# Nanobody mutations at the surface of ribosomal protein uS15

The target was bacterial uS15, an RNA-binding protein of the small ribosomal subunit. The site lay on its helices and C-terminal tail, where basic side chains mingle with hydrophobic ones.

Target sequence: MSITAERKAEVIKDNARDKGDTGSPEVQVAILTDRINTLTEHFKTHRKDNHSRRGLLMMVNKRRSLLDYLRKKDEGRYQALIAKLGLRK

Starting nanobody (VHH): QVQLQESGGGLVQAGDSLRLSCTTSGSTDDIFETGWFRQAPGEEREFGASIRLLGATKYADSVKGRFTISRDNAKNTVYLQMNSLKAEDTAVYYCAAESIDSAGAGDEYDYWGQGTQVTVSS

Backbone model:
């Protein structure tokens, strides 16, 4: 499940640590979160789509790994990001 | 829905080993992460160990090196092998699972078992 170029640019802008930041953990997690949310909605009506299910698993795993990395590197940035994106349950 | 059933708890002596089992049933294909937590009387529940569907494991510092988490997918069972047990390991041990669909930062789990008592006498 892909996002539009416009949506991706918006997500980058909202989560960049500074101008030109397209690859920080914050930006990557934010892009993944947008894609995960979109794909999760897809599964409400397409439970048997195994290809998309495998994709969801890979994105959730990648997001969790980036979050684990960020937490080890900078707890403050980690806490700010999970609060901003609603990832704290 | 997912149901979790712990087994393998009991009374052991300090230094002994014990293996806990957590069997999942129901919609098991949706589980992203399974973990073990424990709660001693009067204490807050604390994280022990977890294993992700793709195999990554995580351990609390207090159990690292002594506890090993593993999974048998054919049996839908996650194990916690506890070696070199100490009196401070005495607690109710809970199995918990997090669904792919609701996975967040990993702060909370969606499904919980009823717990199994582990008592380590000195």
């Amino acid at each position: 499940m892909s996002i539009t170029a416009e949506r991706k640019a918006e997500v980058i802008k909202d989560n960049a640590r500074d101008k030109g930041d397209t690859g920080s953990p914050e930006v990557q997690v934010a892009i993944l979160t947008d894609r995960i949310n979109t794909l999760t909605e897809h599964f409400k009506t397409h439970r048997k789509d195994n290809h998309s299910r495998r994709g969801l698993l890979m994105m959730v795993n990648k997001r969790r790994s980036l979050l684990d990395y960020l937490r080890k590197k900078d707890e403050g940035r980690y806490q700010a990001l999970i609060a901003k994106l609603g990832l704290r349950k | 829905q997912v149901q979790l059933q712990e087994s393998g708890g009991g009374l052991v002596q300090a230094g002994d080993s014990l293996r806990l089992s957590c069997t999942t049933s129901g919609s098991t294909d949706d589980i992203f992460e399974t973990g073990w937590f424990r709660q001693a009387p009067g204490e807050e529940r604390e994280f022990g160990a977890s294993i992700r569907l793709l195999g990554a494991t995580k351990y609390a510092d207090s159990v690292k090196g002594r506890f090993t988490i593993s999974r048998d997918n054919a049996k839908n069972t996650v194990y916690l092998q506890m070696n070199s047990l100490k009196a401070e390991d005495t607690a109710v041990y809970y199995c918990a699972a997090e669904s792919i669909d609701s996975a967040g930062a990993g702060d909370e789990y969606d499904y919980w078992g009823q717990g199994t008592q582990v008592t380590v006498s000195s």

All structures and binding effects were predicted, and none of these nanobodies was made or assayed. Numbering is sequential along each chain and follows no antibody scheme. Each round mutated the template, the best nanobody so far, and was compared with it. Mutations came in pairs, so explanations are inferences.

## Round 1: D30L + S102Q

In the starting nanobody, D30 of CDR1 formed salt bridges with target R47 and R53, and the backbone of S102 in CDR3 hydrogen-bonded to target K89. Computed binding went down sharply, and the variant could not be placed reliably. Leucine cannot pair with arginine, which may have contributed.

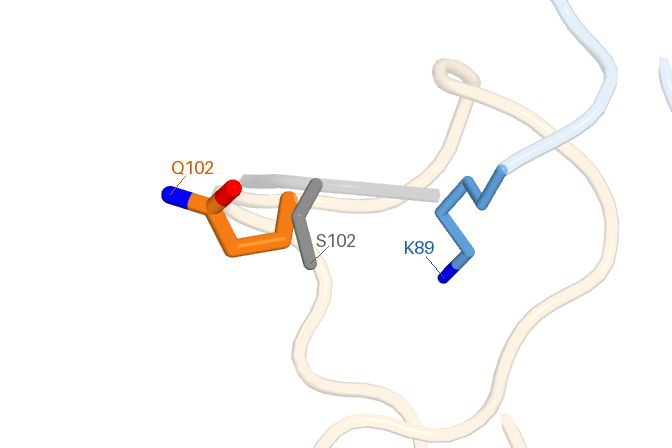
S102Q near target K89, overlaid on the template's pose, with the old side chain gray, the new one orange and target residues blue. These views use one predicted model apiece and draw its polar contacts as dashes; the text counts only contacts that most of the models share.

## Round 2: A105G + D107P

In CDR3, A105 rested on target I82 and shared a backbone hydrogen bond with L87, while D107 grazed target Y78, I82 and R88. The pair brought a large drop in computed binding. No dependable pose emerged; glycine's flexibility and proline's rigidity could each have reshaped the loop.

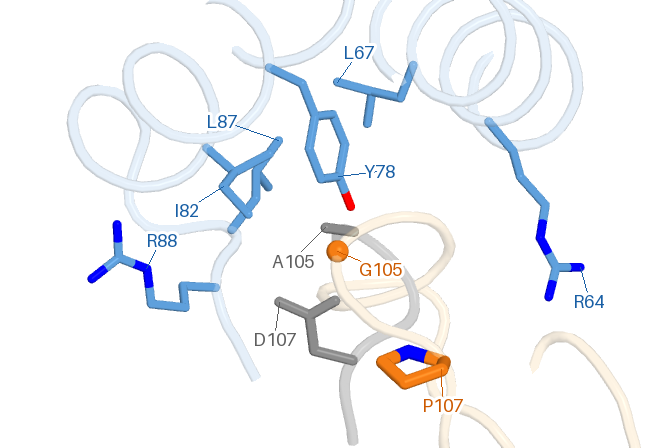
A105G and D107P with target Y78, I82, L87 and R88.

## Round 3: K58T + S102G

K58 of CDR2 formed a salt bridge with target D68, and S102 bonded to target K89 through its backbone. Computed binding fell steeply, leaving the pose uncertain. Threonine lacks the charge to pair with D68, and glycine may have loosened CDR3.

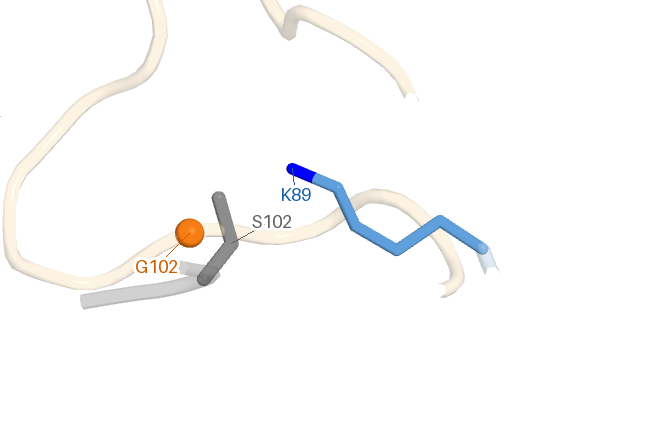
S102G near target K89, overlaid on the template's pose.

## Round 4: E98Y + G104T

In CDR3, E98 formed salt bridges with target R64 and K89, and the G104 backbone bonded to R64. Computed binding went up, and this variant became the template.

The pose shifted. Y98 only brushed target R64, whereas T104 packed against target V60 and made a backbone hydrogen bond to R63. Nanobody R52 gained a bond to the target N61 backbone, while D30 and E33 lost their salt bridges. Threonine's methyl group may have suited the nonpolar surface at V60, although either mutation could have driven the gain.

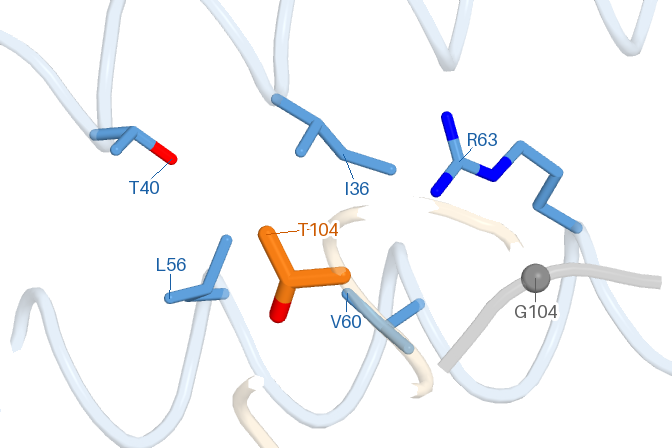
G104T with target L56, V60 and R63, the old nanobody overlaid on the new pose.

## Round 5: Y98W + Y109Q

Y98 lay at the edge of target R64, and Y109, also in CDR3, had no consistent target contact. Computed binding went far down, with no trustworthy pose. The contacts did not explain this; the loop's own packing may have suffered.

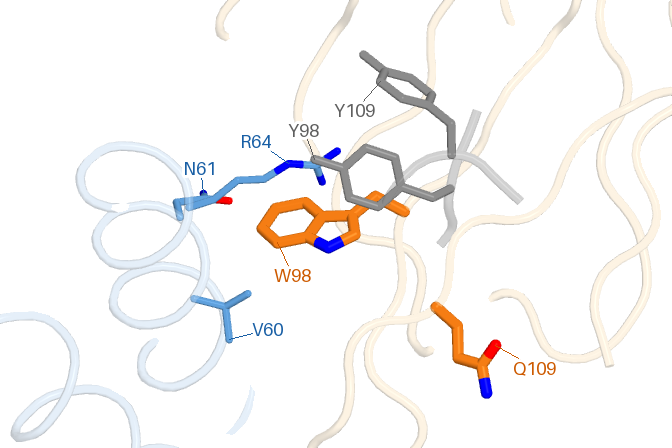
Y98W and Y109Q with target V60, N61 and R64.

## Round 6: F32R + R52M

F32 of CDR1 lay against target L57, V60, N61 and R64. R52 of CDR2 hydrogen-bonded to target N61 and S65, leaned on R64 and formed a salt bridge with D68. A steep fall in computed binding followed, and the placement was unresolved. Arginine probably suited the partly hydrophobic patch poorly, and methionine could not reproduce R52's polar bonds.

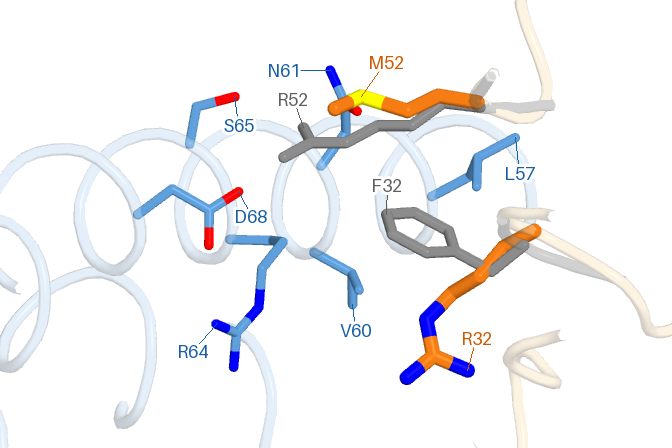
F32R and R52M with target L57, V60, N61, R64, S65 and D68, overlaid on the template's pose.

## Round 7: G106Y + D107G

The backbone of G106 in CDR3 bonded to target R64, and D107 skimmed target R88 and K89. Computed binding dropped substantially.

In a shifted pose, Y106 packed against target R64, L67 and L87 and hydrogen-bonded to Y78, while the G107 backbone bonded to R64. Nanobody E108 lost its packing on target R64 and its salt bridge with R71. Those losses, or a looser loop, may have outweighed the new contacts.

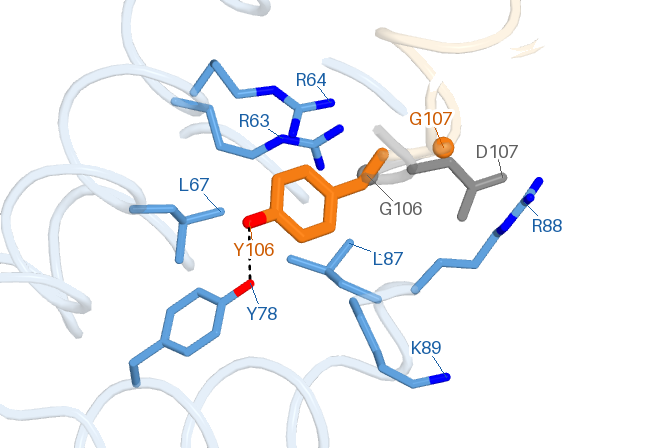
G106Y and D107G with target R64, L67, Y78 and L87.

## Round 8: R52L + E108Q

R52 bonded to target N61, S65 and D68, and E108 of CDR3 formed salt bridges with target R64 and R71. Computed binding was much lower, and no pose was convincing. Both replacements were uncharged, so lost ion pairs were a plausible cause.

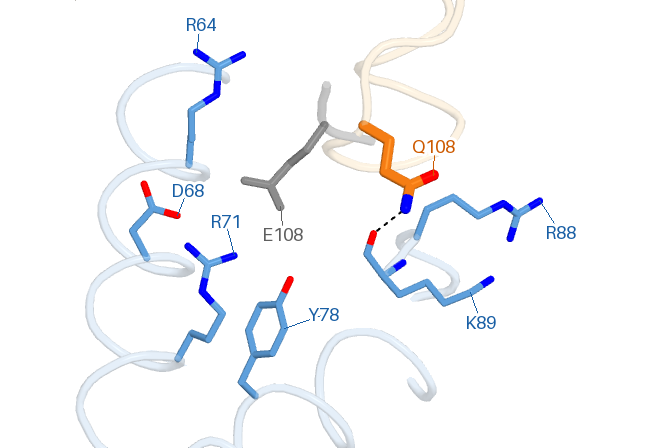
E108Q with target R64, D68 and R71.

## Round 9: Y98L + G106Y

Y98 made only glancing contact with target R64, to which the G106 backbone bonded. This pair raised computed binding and was carried forward in the template.

L98 remained peripheral. Y106 nestled against target L67, Y78, L87 and R88 and hydrogen-bonded to Y78, a fitting use of a nonpolar ring with a hydroxyl tip. Nanobody E33 regained its salt bridge with target R64, although I100, A103 and E108 lost contacts. G106Y had also appeared in round 7, so its partner mattered: leucine at 98, keeping D107, or both may have made the difference.

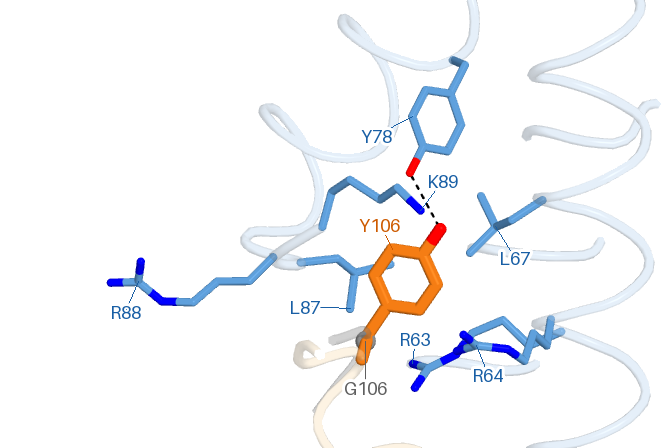
G106Y with target L67, Y78, L87 and R88.

## Round 10: E33G + Y106R

E33 of CDR1 paired with target R64, and Y106 occupied the patch around target L67, Y78 and L87. Computed binding went down markedly, and the model settled on no clear pose. Removing an acid and adding a base was probably unfavorable on this arginine-rich surface.

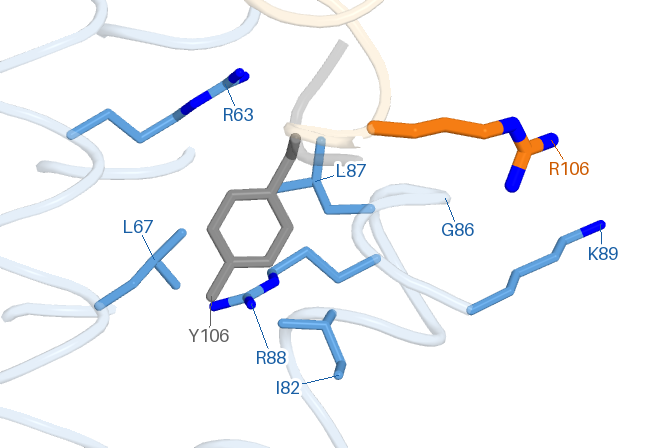
Y106R with target R63, L67, L87 and R88.

## Round 11: A103R + E108L

Both CDR3 residues touched the target only lightly, A103 at V60 and R63, and E108 at K89. The loss in computed binding was large, and the pose was indeterminate. Such faint contacts explained little, though the added net positive charge may have repelled the target.

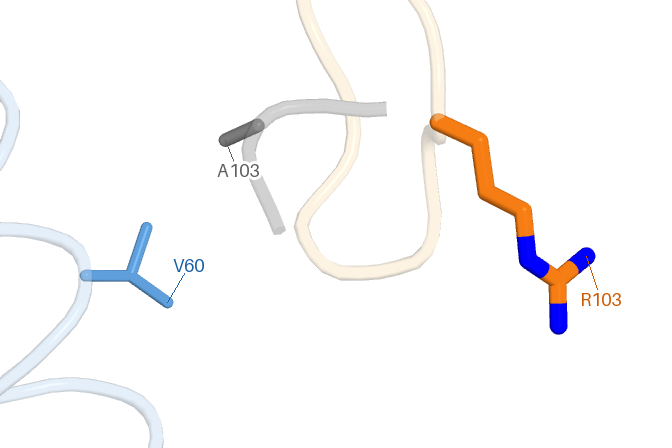
A103R near target V60, overlaid on the template's pose.

## Round 12: L54D + K58H

In CDR2, L54 packed against target L57 and N61, and K58 paired with target D68. Computed binding declined steeply. D54 hydrogen-bonded to N61 but gave up the packing, and H58 made no lasting contact. The new bond apparently could not replace nonpolar contact and a salt bridge.

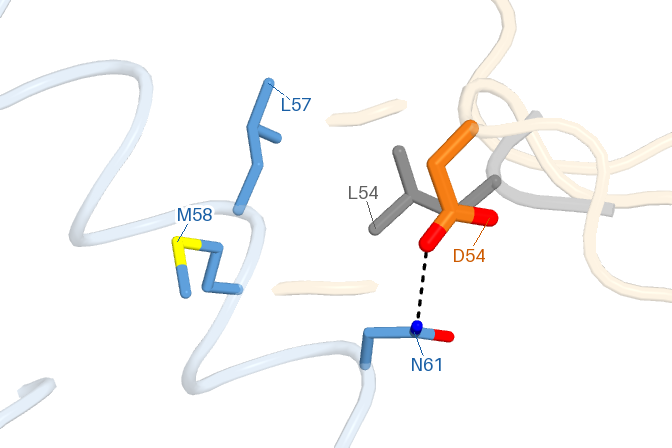
L54D with target L57, M58 and N61.

## Round 13: A105D + Y106N

A105 now just reached target R63, while Y106 lay against target L67, Y78, L87 and R88. Computed binding came out far lower, without a credible pose. Asparagine was probably too small and polar to cover the tyrosine's patch.

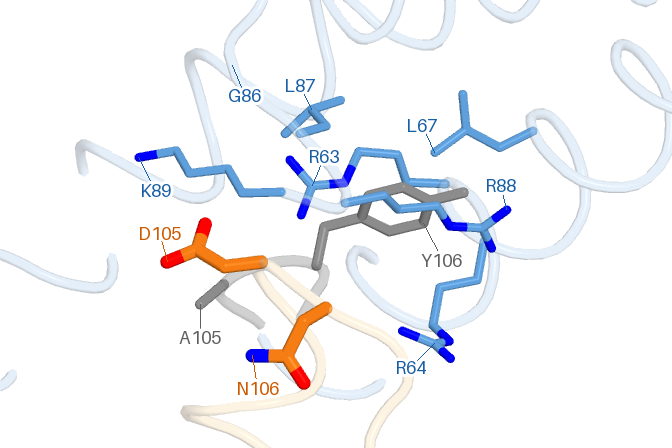
A105D and Y106N with target R63, L67, L87 and R88.

## Round 14: L53V + Y106D

L53 of CDR2 rested on target L57, and Y106 packed beside and bonded to target Y78. Computed binding went down, though less severely than in the preceding round.

The pose moved, with V53 still on L57. D106 lay against target R88 and K89 and made hydrogen bonds with R64 and K89, but did not reach L67, Y78 or L87. Nanobody E33 lost its salt bridge, and T104 left target V60. The basic neighbors may have partly compensated for the missing ring by accommodating an acid.

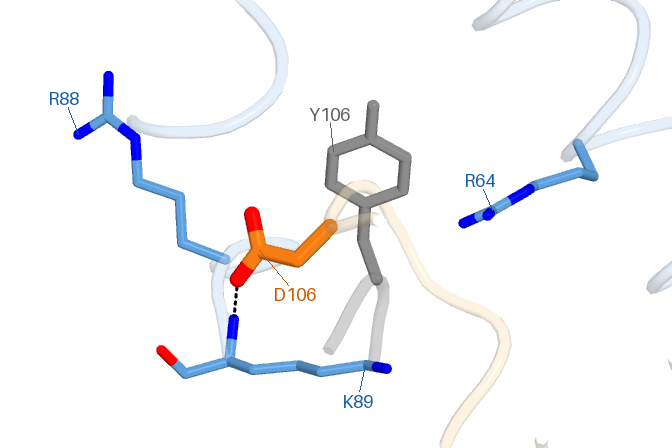
Y106D with target R64, R88 and K89, the old nanobody overlaid on the new pose.

## Round 15: R52S + Y106K

R52 engaged target N61, R64, S65 and D68, and Y106 covered the patch around target L67. The change sent computed binding far down. In a displaced pose, S52 had no stable contact, K106 only grazed target R88 and K89, and nanobody F32 and L54 lost some packing. Serine was probably too short, and lysine ill-suited to basic neighbors.

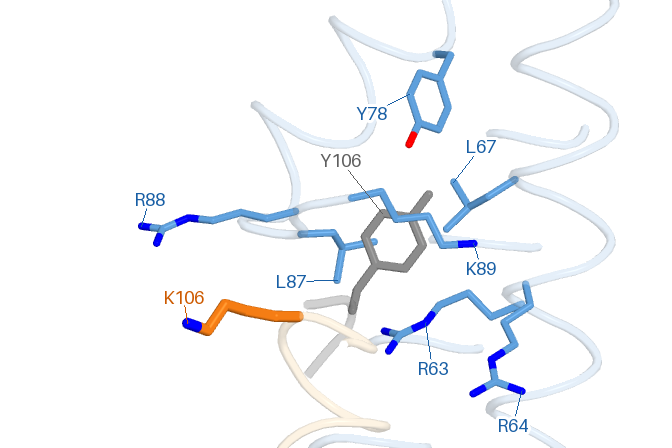
Y106K with target L67, Y78, R88 and K89.

## Round 16: F32E + R52W

F32 sat against target L57, V60, N61 and R64, and R52 bonded to target N61, S65 and D68. Computed binding plunged, and the nanobody's position was unclear. Glutamate likely matched the nonpolar contacts poorly, and tryptophan offered no charge for D68.

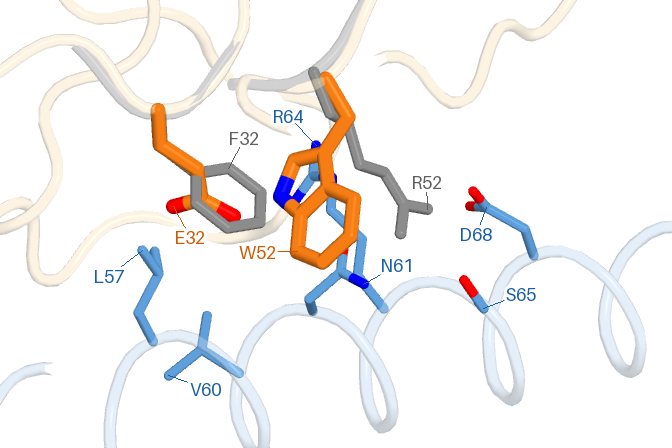
F32E and R52W with target L57, V60, N61, R64, S65 and D68, overlaid on the template's pose.

## Round 17: R52D + D107E

R52 bridged target N61, S65 and D68, whereas D107 had no regular contact. Computed binding went down by a wide margin. D52 kept only a hydrogen bond to N61, E107 remained unengaged, and nanobody F32 lost its packing on target R64. With the change at 107 so conservative, the charge reversal at 52 was the likelier cause.

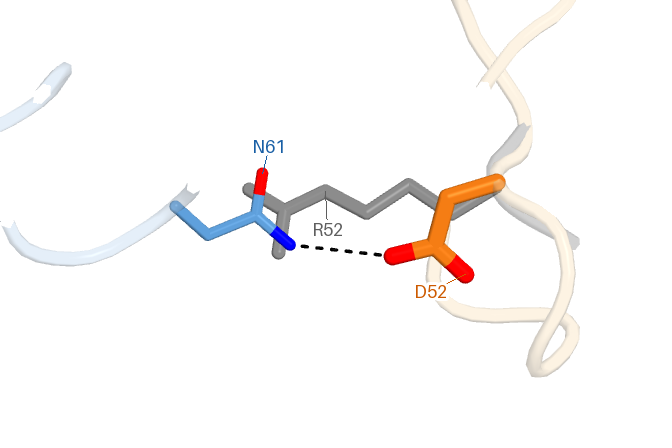
R52D with target N61, the old nanobody overlaid on the new pose.

## Round 18: R52M + Y106D

R52 held its polar bonds around target D68, and Y106 its packing around target Y78. Computed binding fell heavily, and no pose could be trusted. Y106D had cost less alongside L53V, which suggested that losing R52 added to the damage.

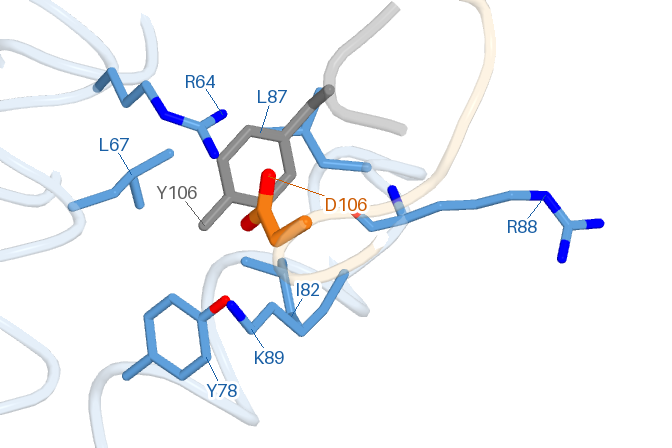
Y106D with target L67, Y78, L87 and R88, overlaid on the template's pose.

## Round 19: R52H + Y106H

R52 reached target N61, S65 and D68, and Y106 reached target L67, Y78, L87 and R88. Again computed binding was greatly reduced, with the pose in doubt. Histidine, shorter than either residue and mostly neutral, probably preserved neither set of contacts.

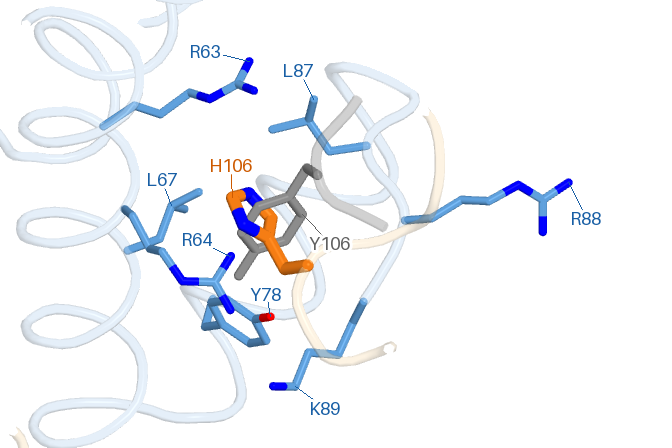
Y106H with target L67, Y78, L87 and R88, overlaid on the template's pose.

## The final nanobody

The best design was the round 9 template, carrying E98L + G104T + G106Y relative to the start. Its computed binding was far higher than the starting nanobody's, and its interface was predicted with moderate confidence.

Final sequence: QVQLQESGGGLVQAGDSLRLSCTTSGSTDDIFETGWFRQAPGEEREFGASIRLLGATKYADSVKGRFTISRDNAKNTVYLQMNSLKAEDTAVYYCAALSIDSATAYDEYDYWGQGTQVTVSS

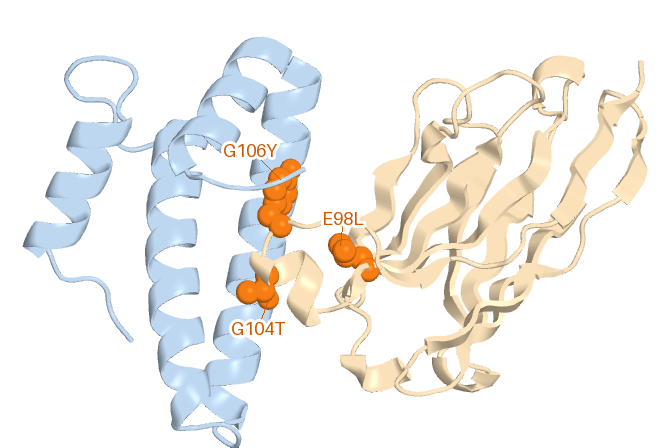
The final complex, with the target pale blue, the nanobody pale orange and side chains that differ from the start as orange spheres.

## What the target wants from a binder

The predictions favored hydrophobic side chains at nanobody positions 32, 53 and 54, covering target L57 and its neighbors. In CDR3 they favored threonine at 104 against target V60, and tyrosine at 106 against target L67, Y78, L87 and R88, in a loop that also carried L98 and D107.

The favored charges were placed to meet specific partners: arginine at 52 for target N61, S65 and D68, lysine at 58 for D68, and glutamate at 33 for R64. Salt bridges alone were a poor guide, since round 4 shed several while computed binding rose.

The predictions argued against replacing R52 or Y106, putting charge at 32 or 54, and adding basic residues or further glycines to CDR3. Each of these was tried only alongside another mutation, so their separate costs remained uncertain.